Engineer: What is the target, and where does the binder sit on it?

Analyst: The target is uS17, a protein of the small ribosomal subunit. The site covers its helical N-terminal segment and a stretch of strands where hydrophobic side chains lie among many charged ones. Every structure and every effect on binding discussed here is predicted by computation, not measured.

Engineer: The target sequence is: MNKNEKMVRSLMGTVVSNKMNDTVVVRVERRVKHPKYGKFIKRSTKIHAHDKGNEGQIGDIVTIRECRPISKTKSWTLVKINERAEKVE

The starting binder is a nanobody, numbered sequentially along its chain: EVQLVESGGGVVQPGGSLRLSCAASGFTLSIVTNYWYRQAAGIERELIASISSSGTAYYVKSVKGRFTISRDNSENTMYLQMNSLRAEDTGLYYCATLSETPDPGYLILHWGQGTLVTVSS

Here is the predicted structure of the unmutated complex.
Amino acid sequence: MNKNEKMVRSLMGTVVSNKMNDTVVVRVERRVKHPKYGKFIKRSTKIHAHDKGNEGQIGDIVTIRECRPISKTKSWTLVKINERAEKVE
Amino acid sequence: EVQLVESGGGVVQPGGSLRLSCAASGFTLSIVTNYWYRQAAGIERELIASISSSGTAYYVKSVKGRFTISRDNSENTMYLQMNSLRAEDTGLYYCATLSETPDPGYLILHWGQGTLVTVSS
């Protein structure tokens, strides 16, 4: 890794699914260089994070943190809900 | 080449204010979510705030209501306005973005050199 690159330990992202037991799916955005055109574009990455008791709701803005793998696809845990999704009637 | 350069740090008294800048080059800052982290001596860097590609800002509890992220797309620069500073806000402040990775499944932050904020009486 370059001096200015470091393995990610925590991120904020948006909950896009909470259908699985004790798991939320959190979307984060990363920049990638387009392989043909050379400009940077946005890609979304979905991260499966442990959420004991399914506290995260779709649309919530959450902080997730890297942890020991809980399963094959789950090595993150939900740490904090920073903003709840608002319901407007 | 992608670069992020933080500036604006300094020494302030408790209750004071500082405005940090994060100038980006090599990519357009607004295409992805950008983050502010800070690191006090002896502890790991902590995430404190983010601003989405659409300009919506989010904060951790310890800074919410005191810090404000903004972005000037014409200058390709993100800012962190820090008000009501406390001694526990002392540390190095970094702006960061998630970068492309050569390995699938790896997430890598690209960040700058950091700017030092010292809050002391």

How do they meet?

Analyst: The binder's CDR1 loop lies against target residues Glu29 to Arg31 and Phe40 to Lys42. CDR2 reaches the target's Met12, Ile61 and Glu83, while CDR3 makes backbone hydrogen bonds to its Lys6, Val8 and Arg31. Each variant is compared with the baseline, the best design so far.

Engineer: What does Gly105Asp/Ile108Leu do in CDR3?

Analyst: Predicted affinity is about unchanged, so the starting design remains the baseline. Binder position 105 has no lasting target contact as glycine or aspartate. Leu108 keeps the target's Glu5 and trades Met1 for Met7, one methionine for another, while the binder's Glu100 loses its backbone hydrogen bond with target Arg31.

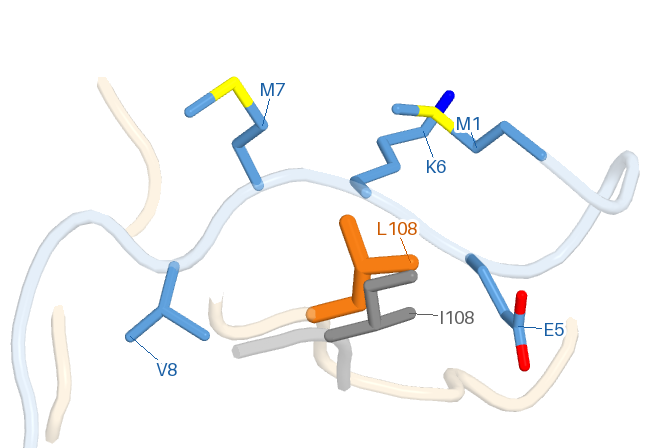
Ile108Leu beside target Met1, Glu5 and Met7, with the old side chain gray, the new one orange and target residues blue. Throughout, dashed lines are the polar contacts of just the one model drawn; some don't hold up in repeat predictions, and the text doesn't count them.

Engineer: And Tyr58Ala/Leu107Ile?

Analyst: The pair is computed to be unfavorable. In the baseline, CDR2's Tyr58 rests on target Ile61 and Glu83, and CDR3's Leu107 nestles among target Val8, Ile47 and Trp76. Removing the ring or moving the branch point could loosen either patch, but the variant has no reliable placement to show which.

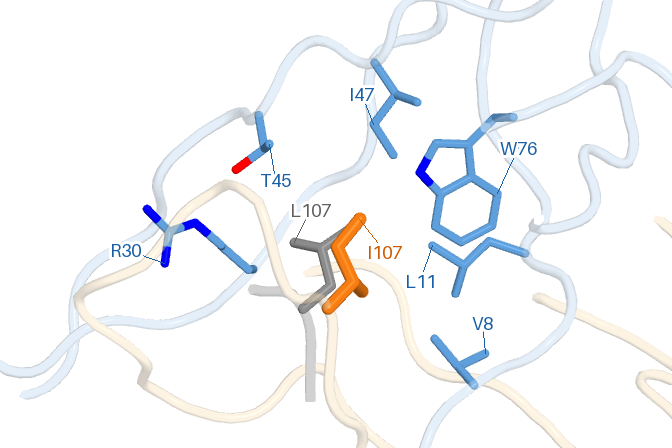
Leu107Ile among target Val8, Ile47 and Trp76.

Engineer: What about Ser99Glu/His110Asn in CDR3?

Analyst: The modelled interface improves, and this becomes the baseline. The binder's Ser99 only grazes the target, whereas Glu99 forms a salt bridge with target Arg31 and lies against Phe40. Binder position 110 exchanges contact with target Asn4 for a hydrogen bond to Arg31, and binder Ser53 gains hydrogen bonds to target Glu29. Supplying oxygen partners for the arginine plausibly helps, though neither substitution can be credited alone.

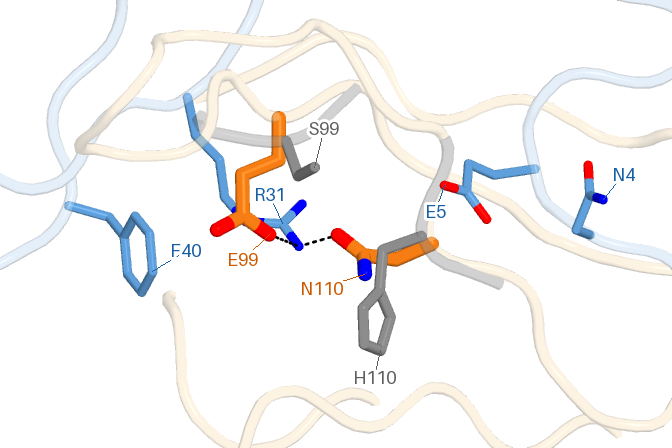
Ser99Glu/His110Asn with target Asn4, Arg31 and Phe40.

Engineer: How does Val32Phe/Ser52Asn fare?

Analyst: Predicted affinity falls. In CDR1, Phe32 leaves target Arg30 and reaches Phe40 and Ile41, both of which the binder's Ile31 loses. The larger ring seems to displace its neighbor. In CDR2, Asn52 gives up the serine's faint contact with target Glu29.

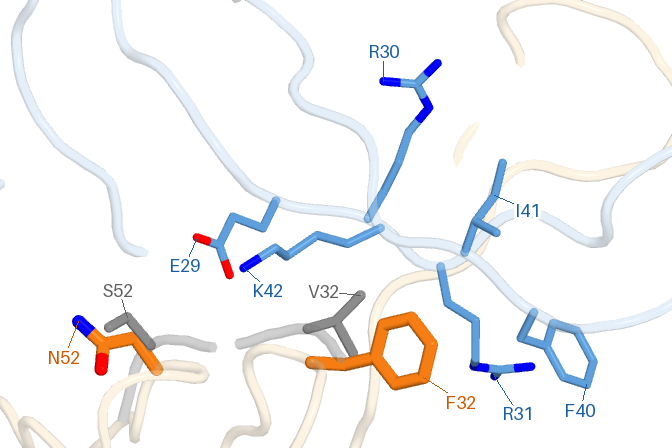
Val32Phe/Ser52Asn with target Glu29, Arg30, Phe40 and Ile41.

Engineer: And Val32Trp/Thr33Tyr, both in CDR1?

Analyst: This is expected to be a much weaker binder. The baseline's Val32 fits against target Arg30, Arg31 and Lys42, and its Thr33 hydrogen-bonds to target Glu29 through both backbone and side chain. No dependable complex emerges for the variant, but two large rings probably crowd this close approach.

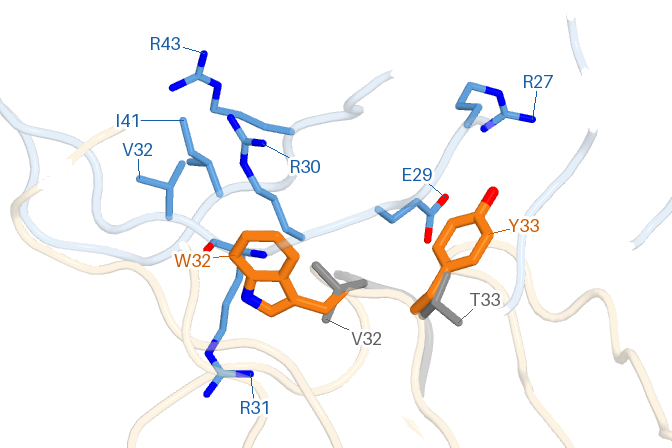
Val32Trp/Thr33Tyr laid onto the baseline's pose, near target Glu29, Arg30 and Arg31.

Engineer: What happens with Phe27Tyr/Ile31Ala in the same loop?

Analyst: The modelled interface deteriorates sharply. The binder's Phe27 normally covers target Arg31 and Phe40, and its Ile31 covers Phe40 and Ile41. Adding a hydroxyl and shortening a side chain may spoil this hydrophobic cluster, although the variant's own geometry is uncertain.

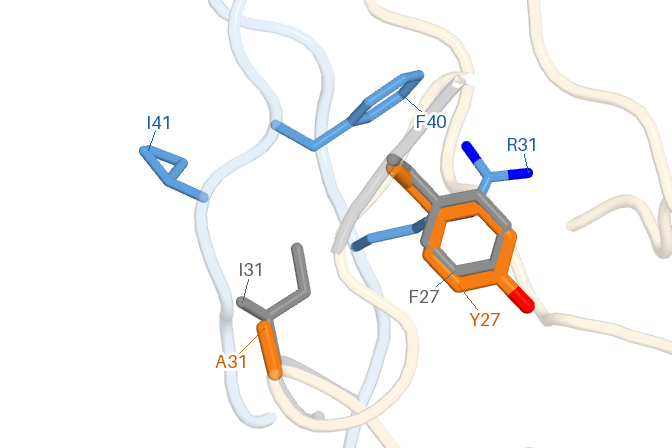
Phe27Tyr/Ile31Ala beside target Arg31, Phe40 and Ile41.

Engineer: What of Ile31Glu/Tyr59Asn?

Analyst: It is predicted to be severely damaging, with no trustworthy binding arrangement. The binder's Glu31 would bring a charge against target Phe40 and Ile41, which offer little in return for the water it sheds. CDR2's Tyr59 only skims target Asn82 and Glu83, but its replacement could matter too.

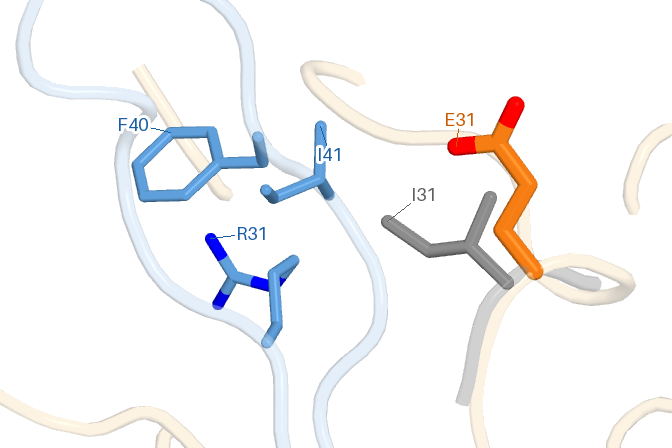
Ile31Glu near target Arg31, Phe40 and Ile41.

Engineer: And Thr33His/Asn110Glu?

Analyst: Predicted affinity falls steeply. Both substitutions replace hydrogen-bonding residues: binder Thr33 pairs with target Glu29, and binder Asn110 with target Arg31. Histidine may be unable to match the short reach of threonine's hydroxyl, but the complex is too uncertain to assign a cause.

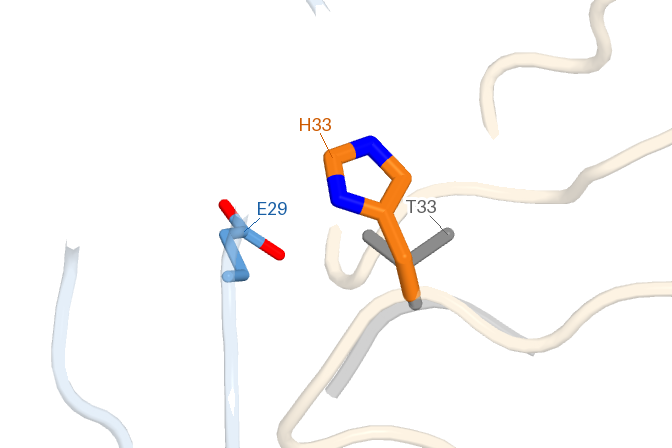
Thr33His beside target Glu29.

Engineer: How about Ile31Gln/Tyr58Trp?

Analyst: That is computed to be highly unfavorable, and the binder finds no convincing position. Its Gln31 would put a polar amide on target Phe40 and Ile41, while its Trp58 would need more room beside target Ile61 and Glu83. Either could be responsible.

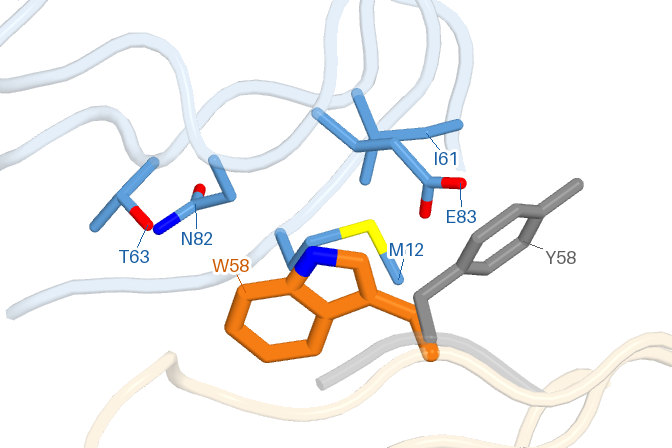
Tyr58Trp with target Met12, Ile61 and Glu83.

Engineer: What does Ser52Arg/Ile108Leu give?

Analyst: The variant is expected to be a weaker binder. Its Arg52 hydrogen-bonds to target Thr14 but sits near the positive charge of target Arg27. Its Leu108 gains contact with target Lys3 and Lys6. Meanwhile, binder Glu99 stops packing against target Arg31 and Phe40, and binder Asn110 loses its bond to Arg31. Repulsion and these losses may outweigh the gains.

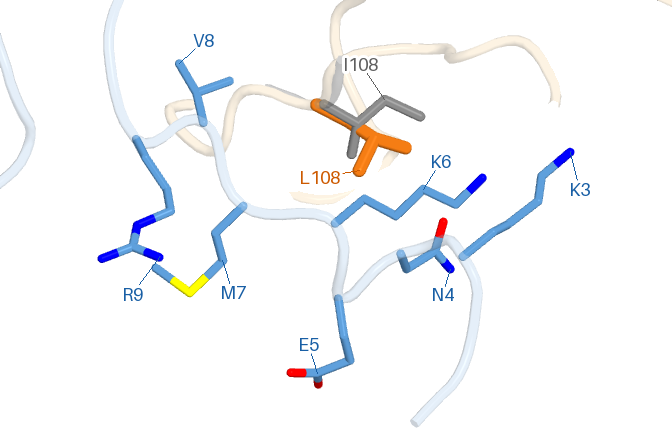
Ile108Leu with target Lys3, Glu5, Lys6 and Arg9.

Engineer: What about Val32Asp/Thr33Asp in CDR1?

Analyst: The modelled interface deteriorates greatly, leaving no credible complex. The binder gives up Val32's nonpolar surface against target Arg30, Arg31 and Lys42, along with the hydroxyl that Thr33 offers target Glu29. Despite the basic residues nearby, two carboxylates this close to Glu29 would probably be repelled.

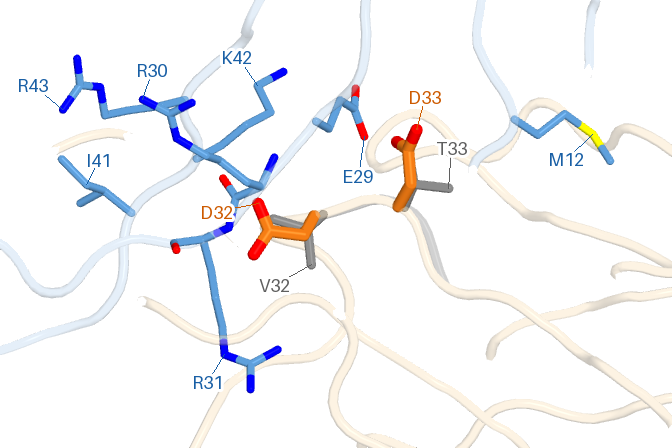
Val32Asp/Thr33Asp laid onto the baseline's pose, near target Glu29, Arg30, Arg31 and Lys42.

Engineer: And Ser52Thr/Thr97Asp?

Analyst: Predicted affinity rises, and both substitutions join the baseline. In CDR3, Asp97 turns a hydrogen bond with target Arg31 into a salt bridge, alongside the one from binder Glu99. The binder's Thr52 merely brushes target Glu29, as serine does. Framework Glu44 gains a salt bridge with target Arg9, although binder Asn110 releases Arg31. Better charge pairing is the likely explanation, but the substitutions are not separated.

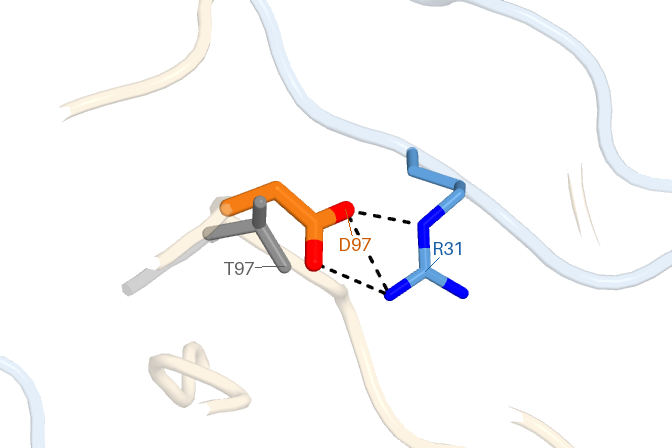
Thr97Asp beside target Arg31.

Engineer: How does Val32Tyr/Tyr59Val fare?

Analyst: It is predicted to be very damaging. The baseline's Val32 is tucked against target Glu29, Arg30, Arg31 and Lys42, whereas its Tyr59 hardly reaches the target. The variant cannot be placed with confidence. Still, phenylalanine, tryptophan and tyrosine at binder position 32 all accompany predicted losses, which suggests too little room for a ring.

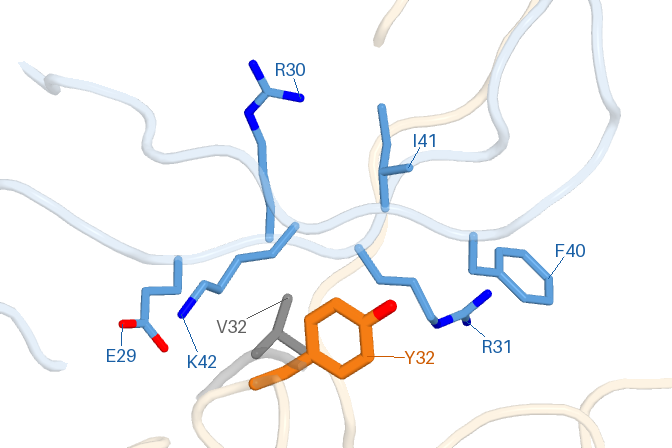
Val32Tyr among target Glu29, Arg30, Arg31 and Lys42.

Engineer: What happens with Tyr59His/Glu99Leu?

Analyst: This combination is computed to be unfavorable. The binder's Leu99 lies against target Arg31 and Phe40 but cannot keep glutamate's salt bridge, and binder Glu44 loses its bridge to target Arg9. His59 stays as marginal as the tyrosine. Added hydrophobic contact apparently does not repay the lost charge pairs.

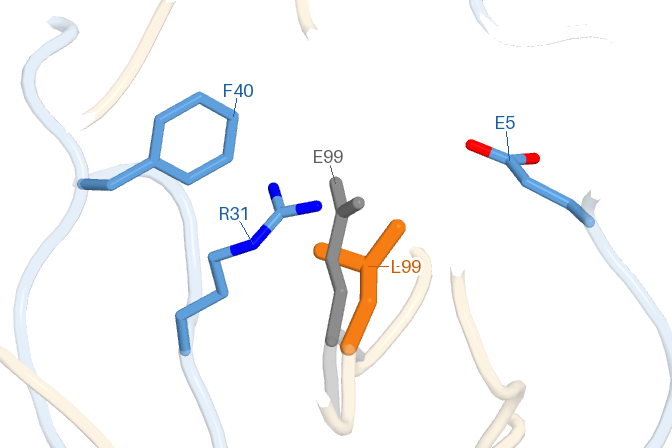
Glu99Leu with target Glu5, Arg31 and Phe40.

Engineer: And Thr52Lys/Tyr58Asn in CDR2?

Analyst: The pair is predicted to be tolerated, with no clear gain, so the baseline stands. The binder's Lys52 reaches target Thr14 with a hydrogen bond. Its Asn58 keeps contact with target Ile61 and hydrogen-bonds to Glu83. These bonds may offset the missing ring, so an aromatic residue at 58 does not appear essential.

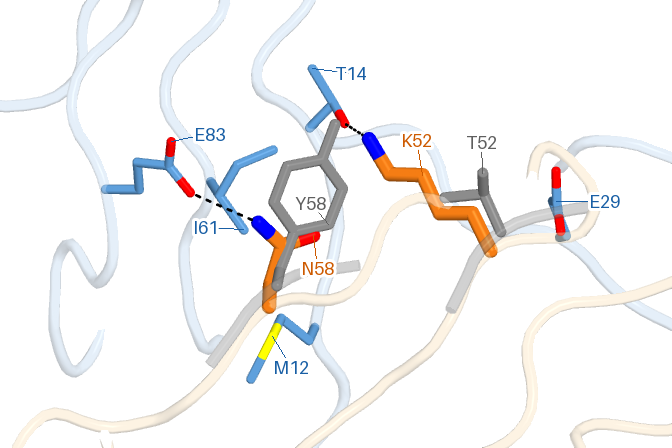
Thr52Lys/Tyr58Asn with target Thr14, Ile61 and Glu83.

Engineer: What of Ser53His/Glu99Tyr?

Analyst: The modelled interface deteriorates. In CDR2, His53 still hydrogen-bonds to target Glu29 and Lys42, but lacks the bond from serine's backbone to Glu29. The binder's Tyr99, like leucine there, covers target Arg31 and Phe40 without a salt bridge. Either loss could account for the result.

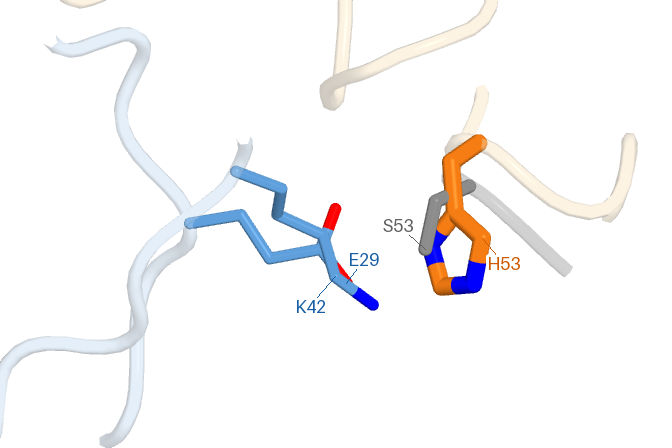
Ser53His beside target Glu29 and Lys42.

Engineer: How about Ser53Thr/Tyr58Ser?

Analyst: A far weaker binder is expected. Its Thr53 keeps a hydrogen bond to target Glu29 but loses the backbone one and the bond to Lys42. Its Ser58 touches target Ile61 and, unlike asparagine, misses Glu83. CDR1 loosens too: Val32 leaves target Lys42, and Thr33 loses its backbone bond to Glu29. The disturbance seems to spread across both loops.

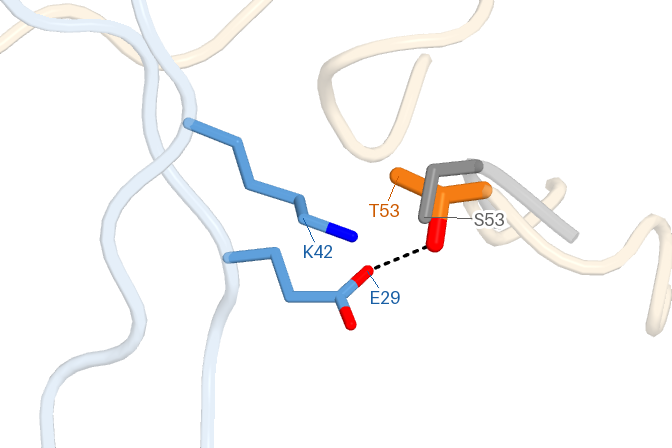
Ser53Thr with target Glu29 and Lys42.

Engineer: What does Ser53Gln/Ile108Asp do?

Analyst: Predicted affinity falls. The binder's Gln53 holds target Lys42 but no longer bonds to Glu29, perhaps because it is too long to serve both. Its Asp108 only grazes target Arg9, and its Glu100 loses a salt bridge with target Arg30. The lost polar contacts are a plausible cause.

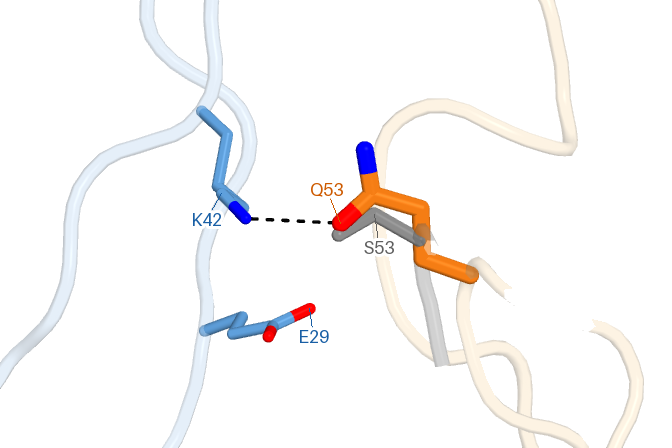
Ser53Gln near target Glu29 and Lys42.

Engineer: And Ile108Leu/Leu109Ala in CDR3?

Analyst: This is predicted to be advantageous and becomes the baseline. The binder's Leu108 settles against target Lys6 and Met7, where isoleucine makes little contact. Ala109 gives up packing against target Val8 but keeps the backbone hydrogen bond with Lys6. Binder Glu99 gains a salt bridge to that lysine, while binder Ser53 loses its backbone bond to target Glu29. Ile108Leu brings no overall gain in its earlier pairings, so the benefit may depend on the smaller neighbor or on the changed baseline.

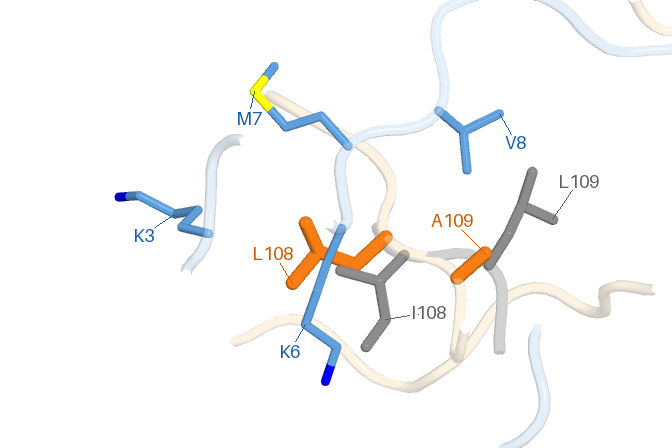
Ile108Leu/Leu109Ala with target Lys3, Lys6, Met7 and Val8.

Engineer: Which design is best overall?

Analyst: The one carrying Ser52Thr/Thr97Asp/Ser99Glu/Ile108Leu/Leu109Ala/His110Asn. It is expected to be a much stronger binder than the starting design, though confidence in its modelled interface is moderate. Its sequence is: EVQLVESGGGVVQPGGSLRLSCAASGFTLSIVTNYWYRQAAGIERELIASITSSGTAYYVKSVKGRFTISRDNSENTMYLQMNSLRAEDTGLYYCADLEETPDPGYLLANWGQGTLVTVSS

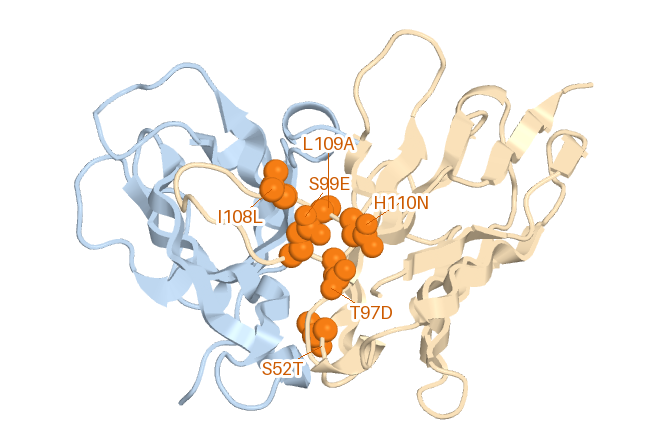
The whole final complex, with the target pale blue, the binder pale orange and the side chains that differ from the start as orange spheres.

Engineer: What does this target want from a binder?

Analyst: The predictions favor acidic side chains at binder positions 97 and 99, facing target Arg31, with Glu99 also reaching Lys6. They favor hydrophobic cover from binder Phe27 and Ile31 around target Phe40, and from binder Leu107 against target Ile47 and Trp76. The CDR3 backbone pairs with target Lys6 and Val8, where leucine at 108 and alanine at 109 do well together. Around target Glu29, compact residues are preferred: valine at 32, threonine at 33 and serine at 53. Position 58 fares best with tyrosine or asparagine, which reach both target Ile61 and Glu83.

Since the substitutions come in pairs, advice on any single position is an inference. The predictions argue against rings or aspartate at binder positions 32 and 33, small or polar residues at 31, larger residues at 53, and trading the charge at 99 for hydrophobic bulk.